A nanobody against the PaREP1-like protein of Thermoproteaceae

An arginine on a helix of the PaREP1-like protein from Thermoproteaceae marks the site considered here. Its side chain offers a binder two kinds of chemistry, a positively charged tip and a hydrocarbon stem. Our binder is a nanobody (VHH). Every structure and every effect on binding below is computed, and none has been tested by experiment.

Target sequence: MELKKPWIDLDGYINTRSKEALYEAELALDFLRQGLIRNAAGKAFQAWKAVLALLAAKEEERIRGKYPGEKRLKTGKKIAEAYWIIAFMPTTRLREVARLLAESIGMEVYFATEIALSLHEYQYNGPDKELIFSRYRTDEEAARDISLIINLVRKYSQ

Starting nanobody: EVQLVESGGGLVQPGGSLRLSCAASGFKFSIFNMSWVRQAPGKGLEWIGEIDLIGATNYNPSLKSLVTISRDNSKNTLYLQMNSLRAEDTATYYCTASVLAFSPSSLDDRYWGQGTTVTVSS

Structure prediction before any mutation:
Amino acid sequence: MELKKPWIDLDGYINTRSKEALYEAELALDFLRQGLIRNAAGKAFQAWKAVLALLAAKEEERIRGKYPGEKRLKTGKKIAEAYWIIAFMPTTRLREVARLLAESIGMEVYFATEIALSLHEYQYNGPDKELIFSRYRTDEEAARDISLIINLVRKYSQ
Amino acid sequence: EVQLVESGGGLVQPGGSLRLSCAASGFKFSIFNMSWVRQAPGKGLEWIGEIDLIGATNYNPSLKSLVTISRDNSKNTLYLQMNSLRAEDTATYYCTASVLAFSPSSLDDRYWGQGTTVTVSS
Repeated sequence: MELKKPWIDLDGYINTRSKEALYEAELALDFLRQGLIRNAAGKAFQAWKAVLALLAAKEEERIRGKYPGEKRLKTGKKIAEAYWIIAFMPTTRLREVARLLAESIGMEVYFATEIALSLHEYQYNGPDKELIFSRYRTDEEAARDISLIINLVRKYSQ
Repeated sequence: EVQLVESGGGLVQPGGSLRLSCAASGFKFSIFNMSWVRQAPGKGLEWIGEIDLIGATNYNPSLKSLVTISRDNSKNTLYLQMNSLRAEDTATYYCTASVLAFSPSSLDDRYWGQGTTVTVSS
């Protein structure tokens, strides 16, 4: 499935990210069923990131208000920075984007983003009883949040 | 292969008590939400309640005073304690499991046992 560029076809971009979010959530569910919890966390994070991308695209004017500048693509073409953010969804910007979206959609989007980022960290580091390398002491704590993220992806990908 | 095997059903007198067990295998029990569902003869499915990974329970309000759900993760076993049984509690009792919370829209996401029959009769 080819990802539409949001500066060319915003509605096509939204549709593609919605399908991607649901697909990644189903993979997360399958990994959980198999007991592959770190893999499931990775898919849950990717699914939620796709949700943020589609929501940001739907709130394009709000994103443009925060990011009014331009970005240069590898091809040399300049695009609005807002479209660059919407297209690439850099991990370092996810909290900021979620805060902006919460002004319109509500704080659940921000809380889900914090959980997704914790799952991203857990995917890489695994559980840690001292909470140094992740926010989760056990695989079970992470699995509980993965299930929550799957449900939220299904809610917001409509 | 996933298995959920219910046991402890049978004939019980009105006012009696019964404890059902569900032995689970083939999946990581500790990360699954476990539920009990029953089906009285000629009736639809009735959700009894569930217990999540950390032991938090949620019950059908109409059954809450009659039932207690517990789990033992070291034995991969789910339990249903039923008290003060009545003729209308006659049903087949099913154990179910999912990583997702129970809902009518998630029935296809769950593992199901074959059920155990409870008959409450004088």

Numbering is sequential along each chain and follows no antibody scheme. That arginine is target R144, and binder L53 and I54 in CDR2 rest against it. CDR1 covers target L32, R33, I37, E140 and A143, while CDR3 reaches target L29, L32, R33, S147, I150 and R154. All mutations are in the binder. Each mutant is built from and compared with the current lead, the best design so far.

1. I54Q is predicted to be damaging. The isoleucine, in CDR2, lies against target R144, whereas the glutamine mutant cannot be placed reliably on the target. A polar amide may be a poorer partner for the arginine's stem. The starting design remains the current lead.

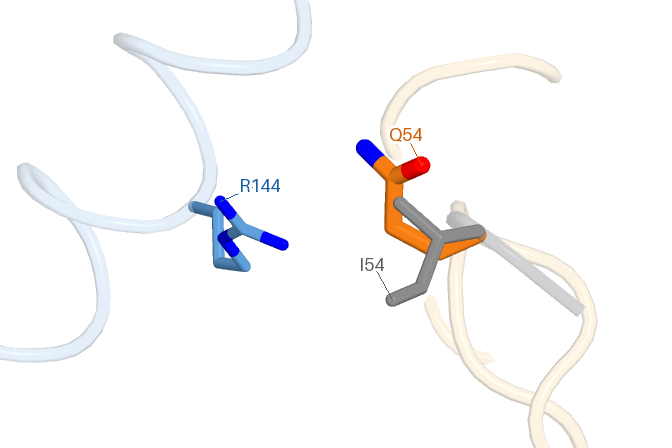
Close-up of I54Q beside target R144, with the old side chain in gray, the new one in orange and target residues in blue. Dashes in these pictures mark polar contacts in a single prediction; the text counts only contacts that most of the models share.

2. Y111R, in CDR3, is predicted to be deleterious and is dropped. The tyrosine only grazes target R33, yet with arginine no dependable binding arrangement emerges. So faint a contact explains little, although repulsion between the two arginines is a possibility.

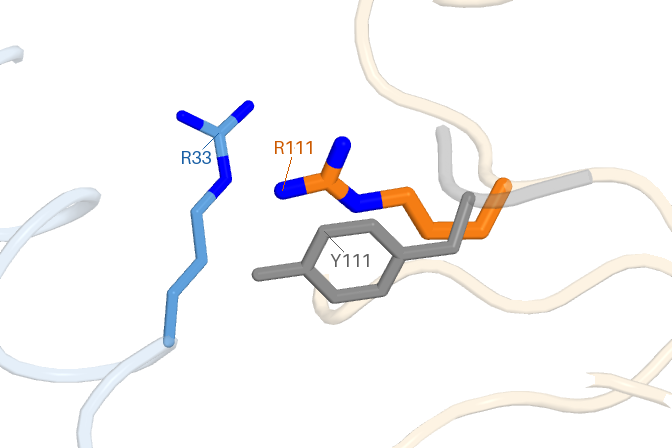
The Y111R mutation, shown with target R33.

3. The charge reversal D109K is predicted to be neutral. The CDR3 aspartate forms salt bridges with target R33 and R154. Lysine gives these up but keeps the backbone hydrogen bond to R33, and lies against that residue despite their like charges. The salt bridges apparently contribute little, as is common where water competes for charged groups. The current lead is unchanged.

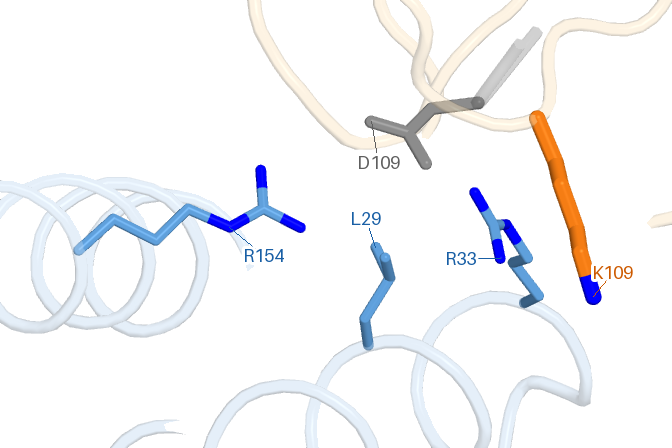
D109K with target L29, R33 and R154.

4. V99P is predicted to be beneficial, and this mutant becomes the current lead. Like valine, the CDR3 proline sits on target L29 and L32 and hydrogen-bonds through its backbone to target S147, but it also reaches target R33. Elsewhere, binder D52 gains a salt bridge with target R144. The added contacts may account for the gain, as may the ring's restriction of backbone motion.

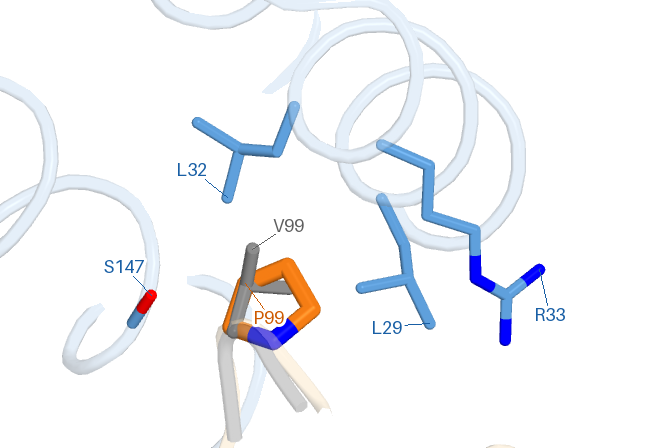
V99P among target L29, L32, R33 and S147.

5. F32E, in CDR1, is predicted to be severely damaging and is discarded. Phenylalanine leans on target R33. Glutamate could in principle pair with that arginine, but the mutant has no trustworthy modeled position. The broad face of a ring seems to serve here better than an opposite charge.

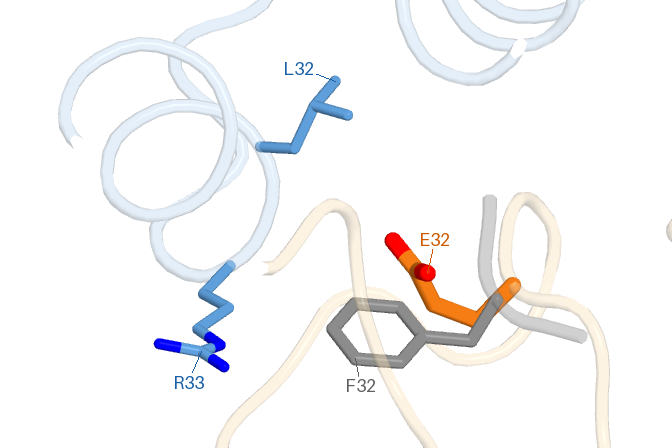
F32E laid onto the earlier design's pose, with target L32 and R33.

6. A strongly deleterious effect is predicted for I31K, so isoleucine stays. This CDR1 residue nestles among target L32, I37, E140 and A143, and with lysine the complex can no longer be modeled with assurance. The mostly nonpolar patch probably accommodates a charge poorly, even with a glutamate nearby.

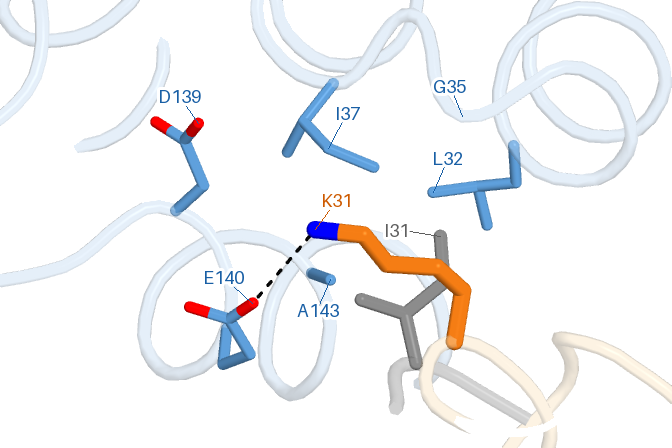
I31K with target L32, G35, I37, D139, E140 and A143.

7. L53M is predicted to be highly advantageous and joins V99P in the current lead. Leucine touches target E140 and R144, while methionine keeps only R144. The gains appear elsewhere: binder I54 meets target E141, and the backbone of binder A101 hydrogen-bonds to target S147 and N151. Meanwhile, binder P99 loses its contacts with R33 and S147, and binder D109 its backbone bond to R33. Perhaps the flexible, unbranched methionine in CDR2 lets CDR3 settle better against the helix.

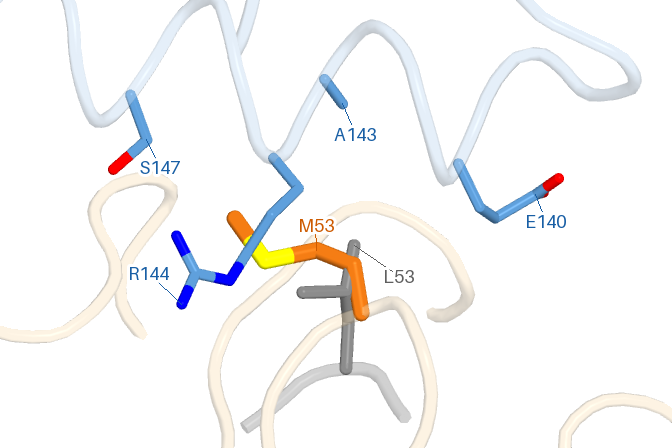
L53M beside target E140, A143, R144 and S147.

8. M53E is predicted to be very damaging, and methionine is retained. Its contact with target R144 might suggest room for a salt bridge, but the glutamate mutant finds no convincing placement. Target E140 and E141 are close by and could repel another carboxylate.

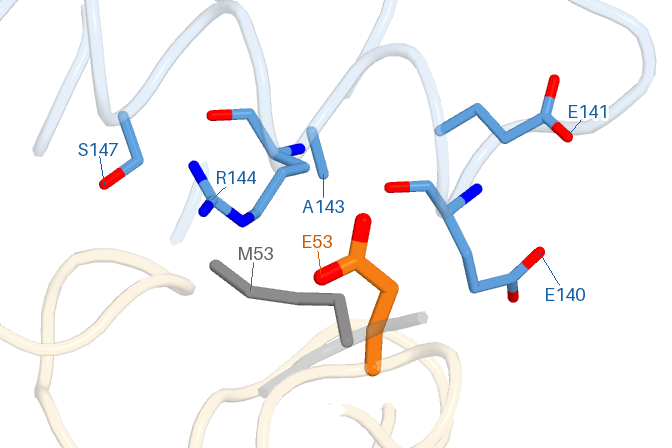
M53E laid onto the earlier design's pose, with target E140, E141, A143, R144 and S147.

9. For F32Y, the predicted effect is deleterious, and the current lead stands. By now the phenylalanine only brushes target L32 and R33. Tyrosine adds a hydrogen bond to the backbone of R33, so the contacts alone do not explain the decline. The bond may fail to repay the cost of stripping water from the hydroxyl.

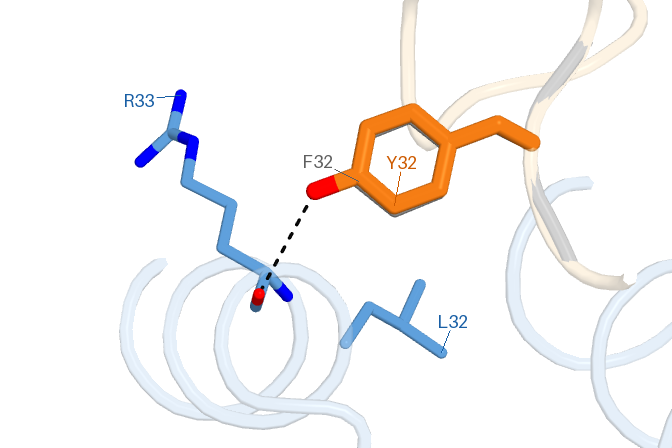
F32Y next to target L32 and R33.

10. I31Y is predicted to be strongly deleterious and is not kept. Tyrosine retains target I37 and E140 but trades L32 and A143 for G35 and D139. Although CDR2 picks up contacts, binder K28 leaves target I37 and binder A101 loses its bonds to target S147 and N151. The ring seems too large for the space isoleucine fills. Together with I31K, this suggests a need for a compact nonpolar side chain.

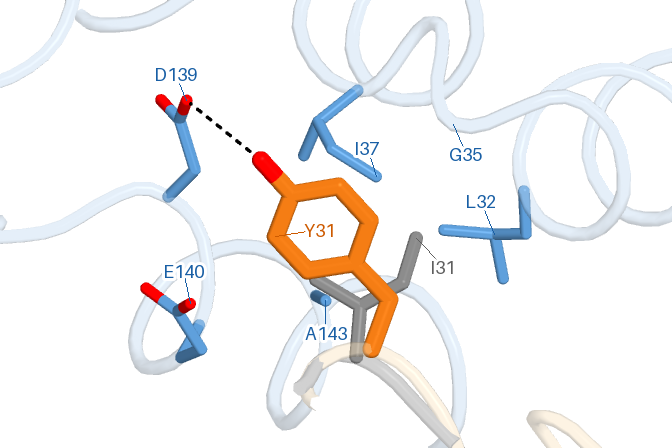
I31Y among target L32, G35, I37, D139, E140 and A143.

11. M53Y is predicted to be severely damaging, leaving the current lead in place. Methionine rests on target R144, while the tyrosine mutant yields no well-defined complex. A bulky, rigid ring presumably cannot follow the helix surface as a slender chain can.

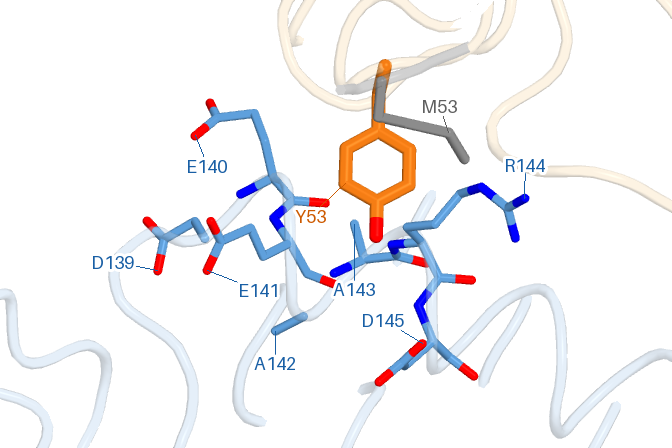
M53Y laid onto the earlier design's pose, with target residues D139 through D145.

12. S105A, in CDR3, is predicted to be tolerated, with essentially no change. Serine makes only glancing contact with target R154, and alanine has no consistent partner. The hydroxyl appears dispensable at this edge of the interface, but removing it brings no gain, so the current lead keeps serine.

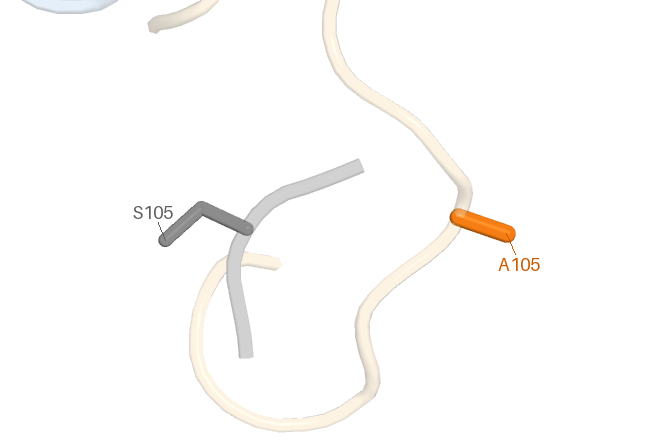
S105A with the old binder laid onto the new pose and no target residue near enough to be drawn.

13. P99E is predicted to be highly deleterious, and proline stays. Glutamate preserves the contacts with target L29 and L32 and adds packing and a salt bridge with target R33, so the contacts give no obvious warning. Placing a charge beside two leucines, or freeing a backbone that proline restrains, may cost more than the bridge returns.

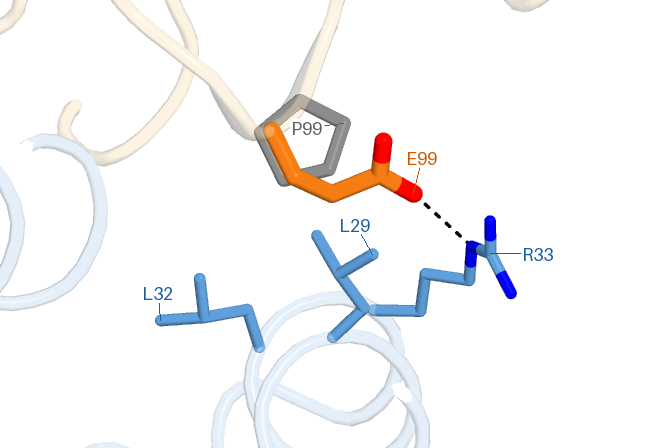
P99E with target L29, L32 and R33.

14. A damaging effect is predicted for M53I, which is set aside. Isoleucine touches target E140 and R144, as leucine does, and much of the earlier arrangement returns. Binder P99 regains target R33 and S147, while binder I54 loses target E141 and binder A101 loses its backbone bonds. Binder D109 also approaches the like-charged target E26. Hydrophobicity alone seems insufficient, since both branched residues fall short of methionine.

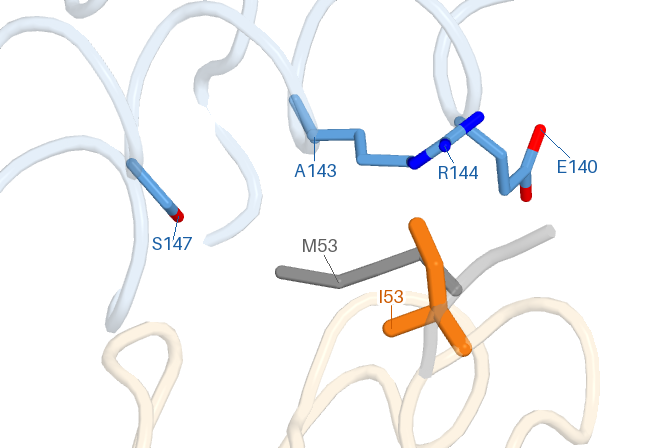
M53I beside target E140, A143, R144 and S147.

15. D52G, in CDR2, is predicted to be very damaging, so aspartate is kept. It lies against target R144 and forms a salt bridge with it, whereas glycine makes no lasting contact. Binder S30 also loses its packing against target E140, I54 its contact with target E141, and A101 its bond to target S147, although P99 regains its earlier contacts. The aspartate may hold the wider interface in register, and glycine may also loosen the loop.

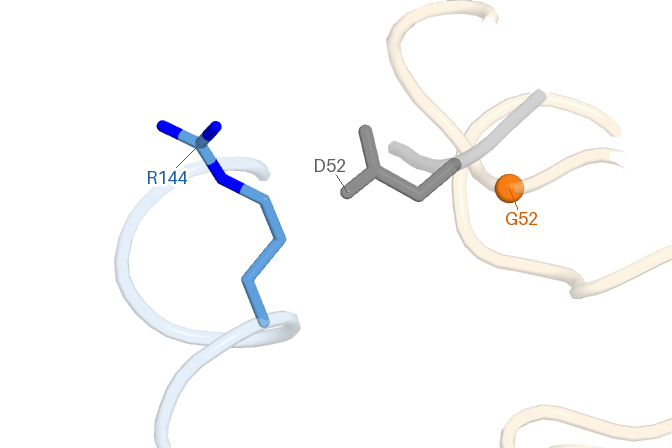
The D52G mutation, shown with target R144.

16. K28M is predicted to be deleterious and is not adopted. The CDR1 lysine spans target G35 and I37, but methionine touches only I37. Binder M53 and P99 gain contacts, while binder A101 loses its bonds to target S147 and N151 and binder F102 comes off target R144. A small change in CDR1 seems to alter how CDR3 sits.

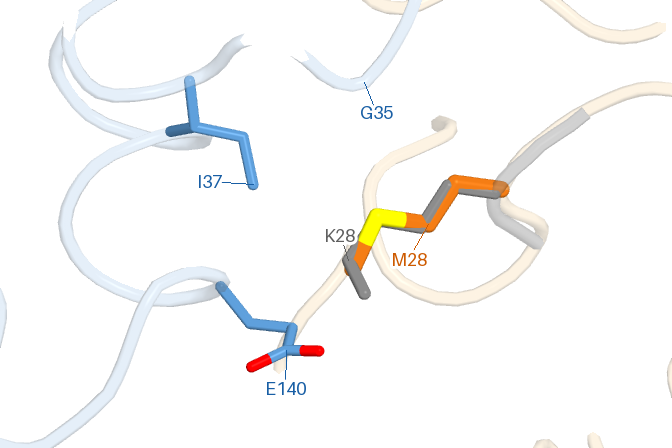
K28M with target G35, I37 and E140.

The best design overall is mutant 7, which carries V99P and L53M and is predicted to bind far better than the starting nanobody.

Final sequence: EVQLVESGGGLVQPGGSLRLSCAASGFKFSIFNMSWVRQAPGKGLEWIGEIDMIGATNYNPSLKSLVTISRDNSKNTLYLQMNSLRAEDTATYYCTASPLAFSPSSLDDRYWGQGTTVTVSS

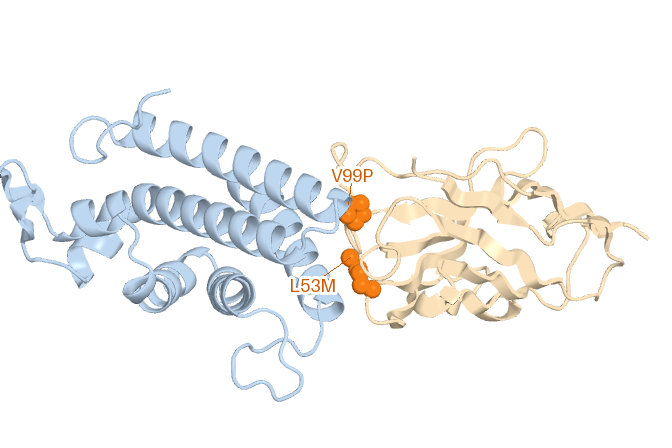
The whole final complex, with the target in pale blue, the binder in pale orange and the side chains that differ from the start as orange spheres.

What does this target want from a binder? Around target R144, the predictions favor a charged partner flanked by nonpolar ones: binder D52 for the salt bridge, a flexible methionine at 53 and isoleucine at 54, with F102 also in contact. On the hydrophobic surface formed by target L29, L32, I37 and A143, they favor compact nonpolar residues, isoleucine at binder position 31 and proline at 99. Lysine is preferred to methionine at 28, and phenylalanine to tyrosine or glutamate at 32.

The favored model also has binder S30 hydrogen-bonded to target E140, binder L100 against target L29, S147 and I150, and the backbone of binder A101 bonded to target S147 and N151, though no mutant tests these positions directly. Binder positions 105 and 109 accept the substitutions tried.

The predictions argue against lysine at 31, glutamate at 32, 53 or 99, tyrosine at 31 or 53, branched chains at 53, glycine at 52, glutamine at 54 and arginine at 111. Although the site is rich in arginine, they favor keeping well-fitted nonpolar side chains over exchanging them for acidic ones.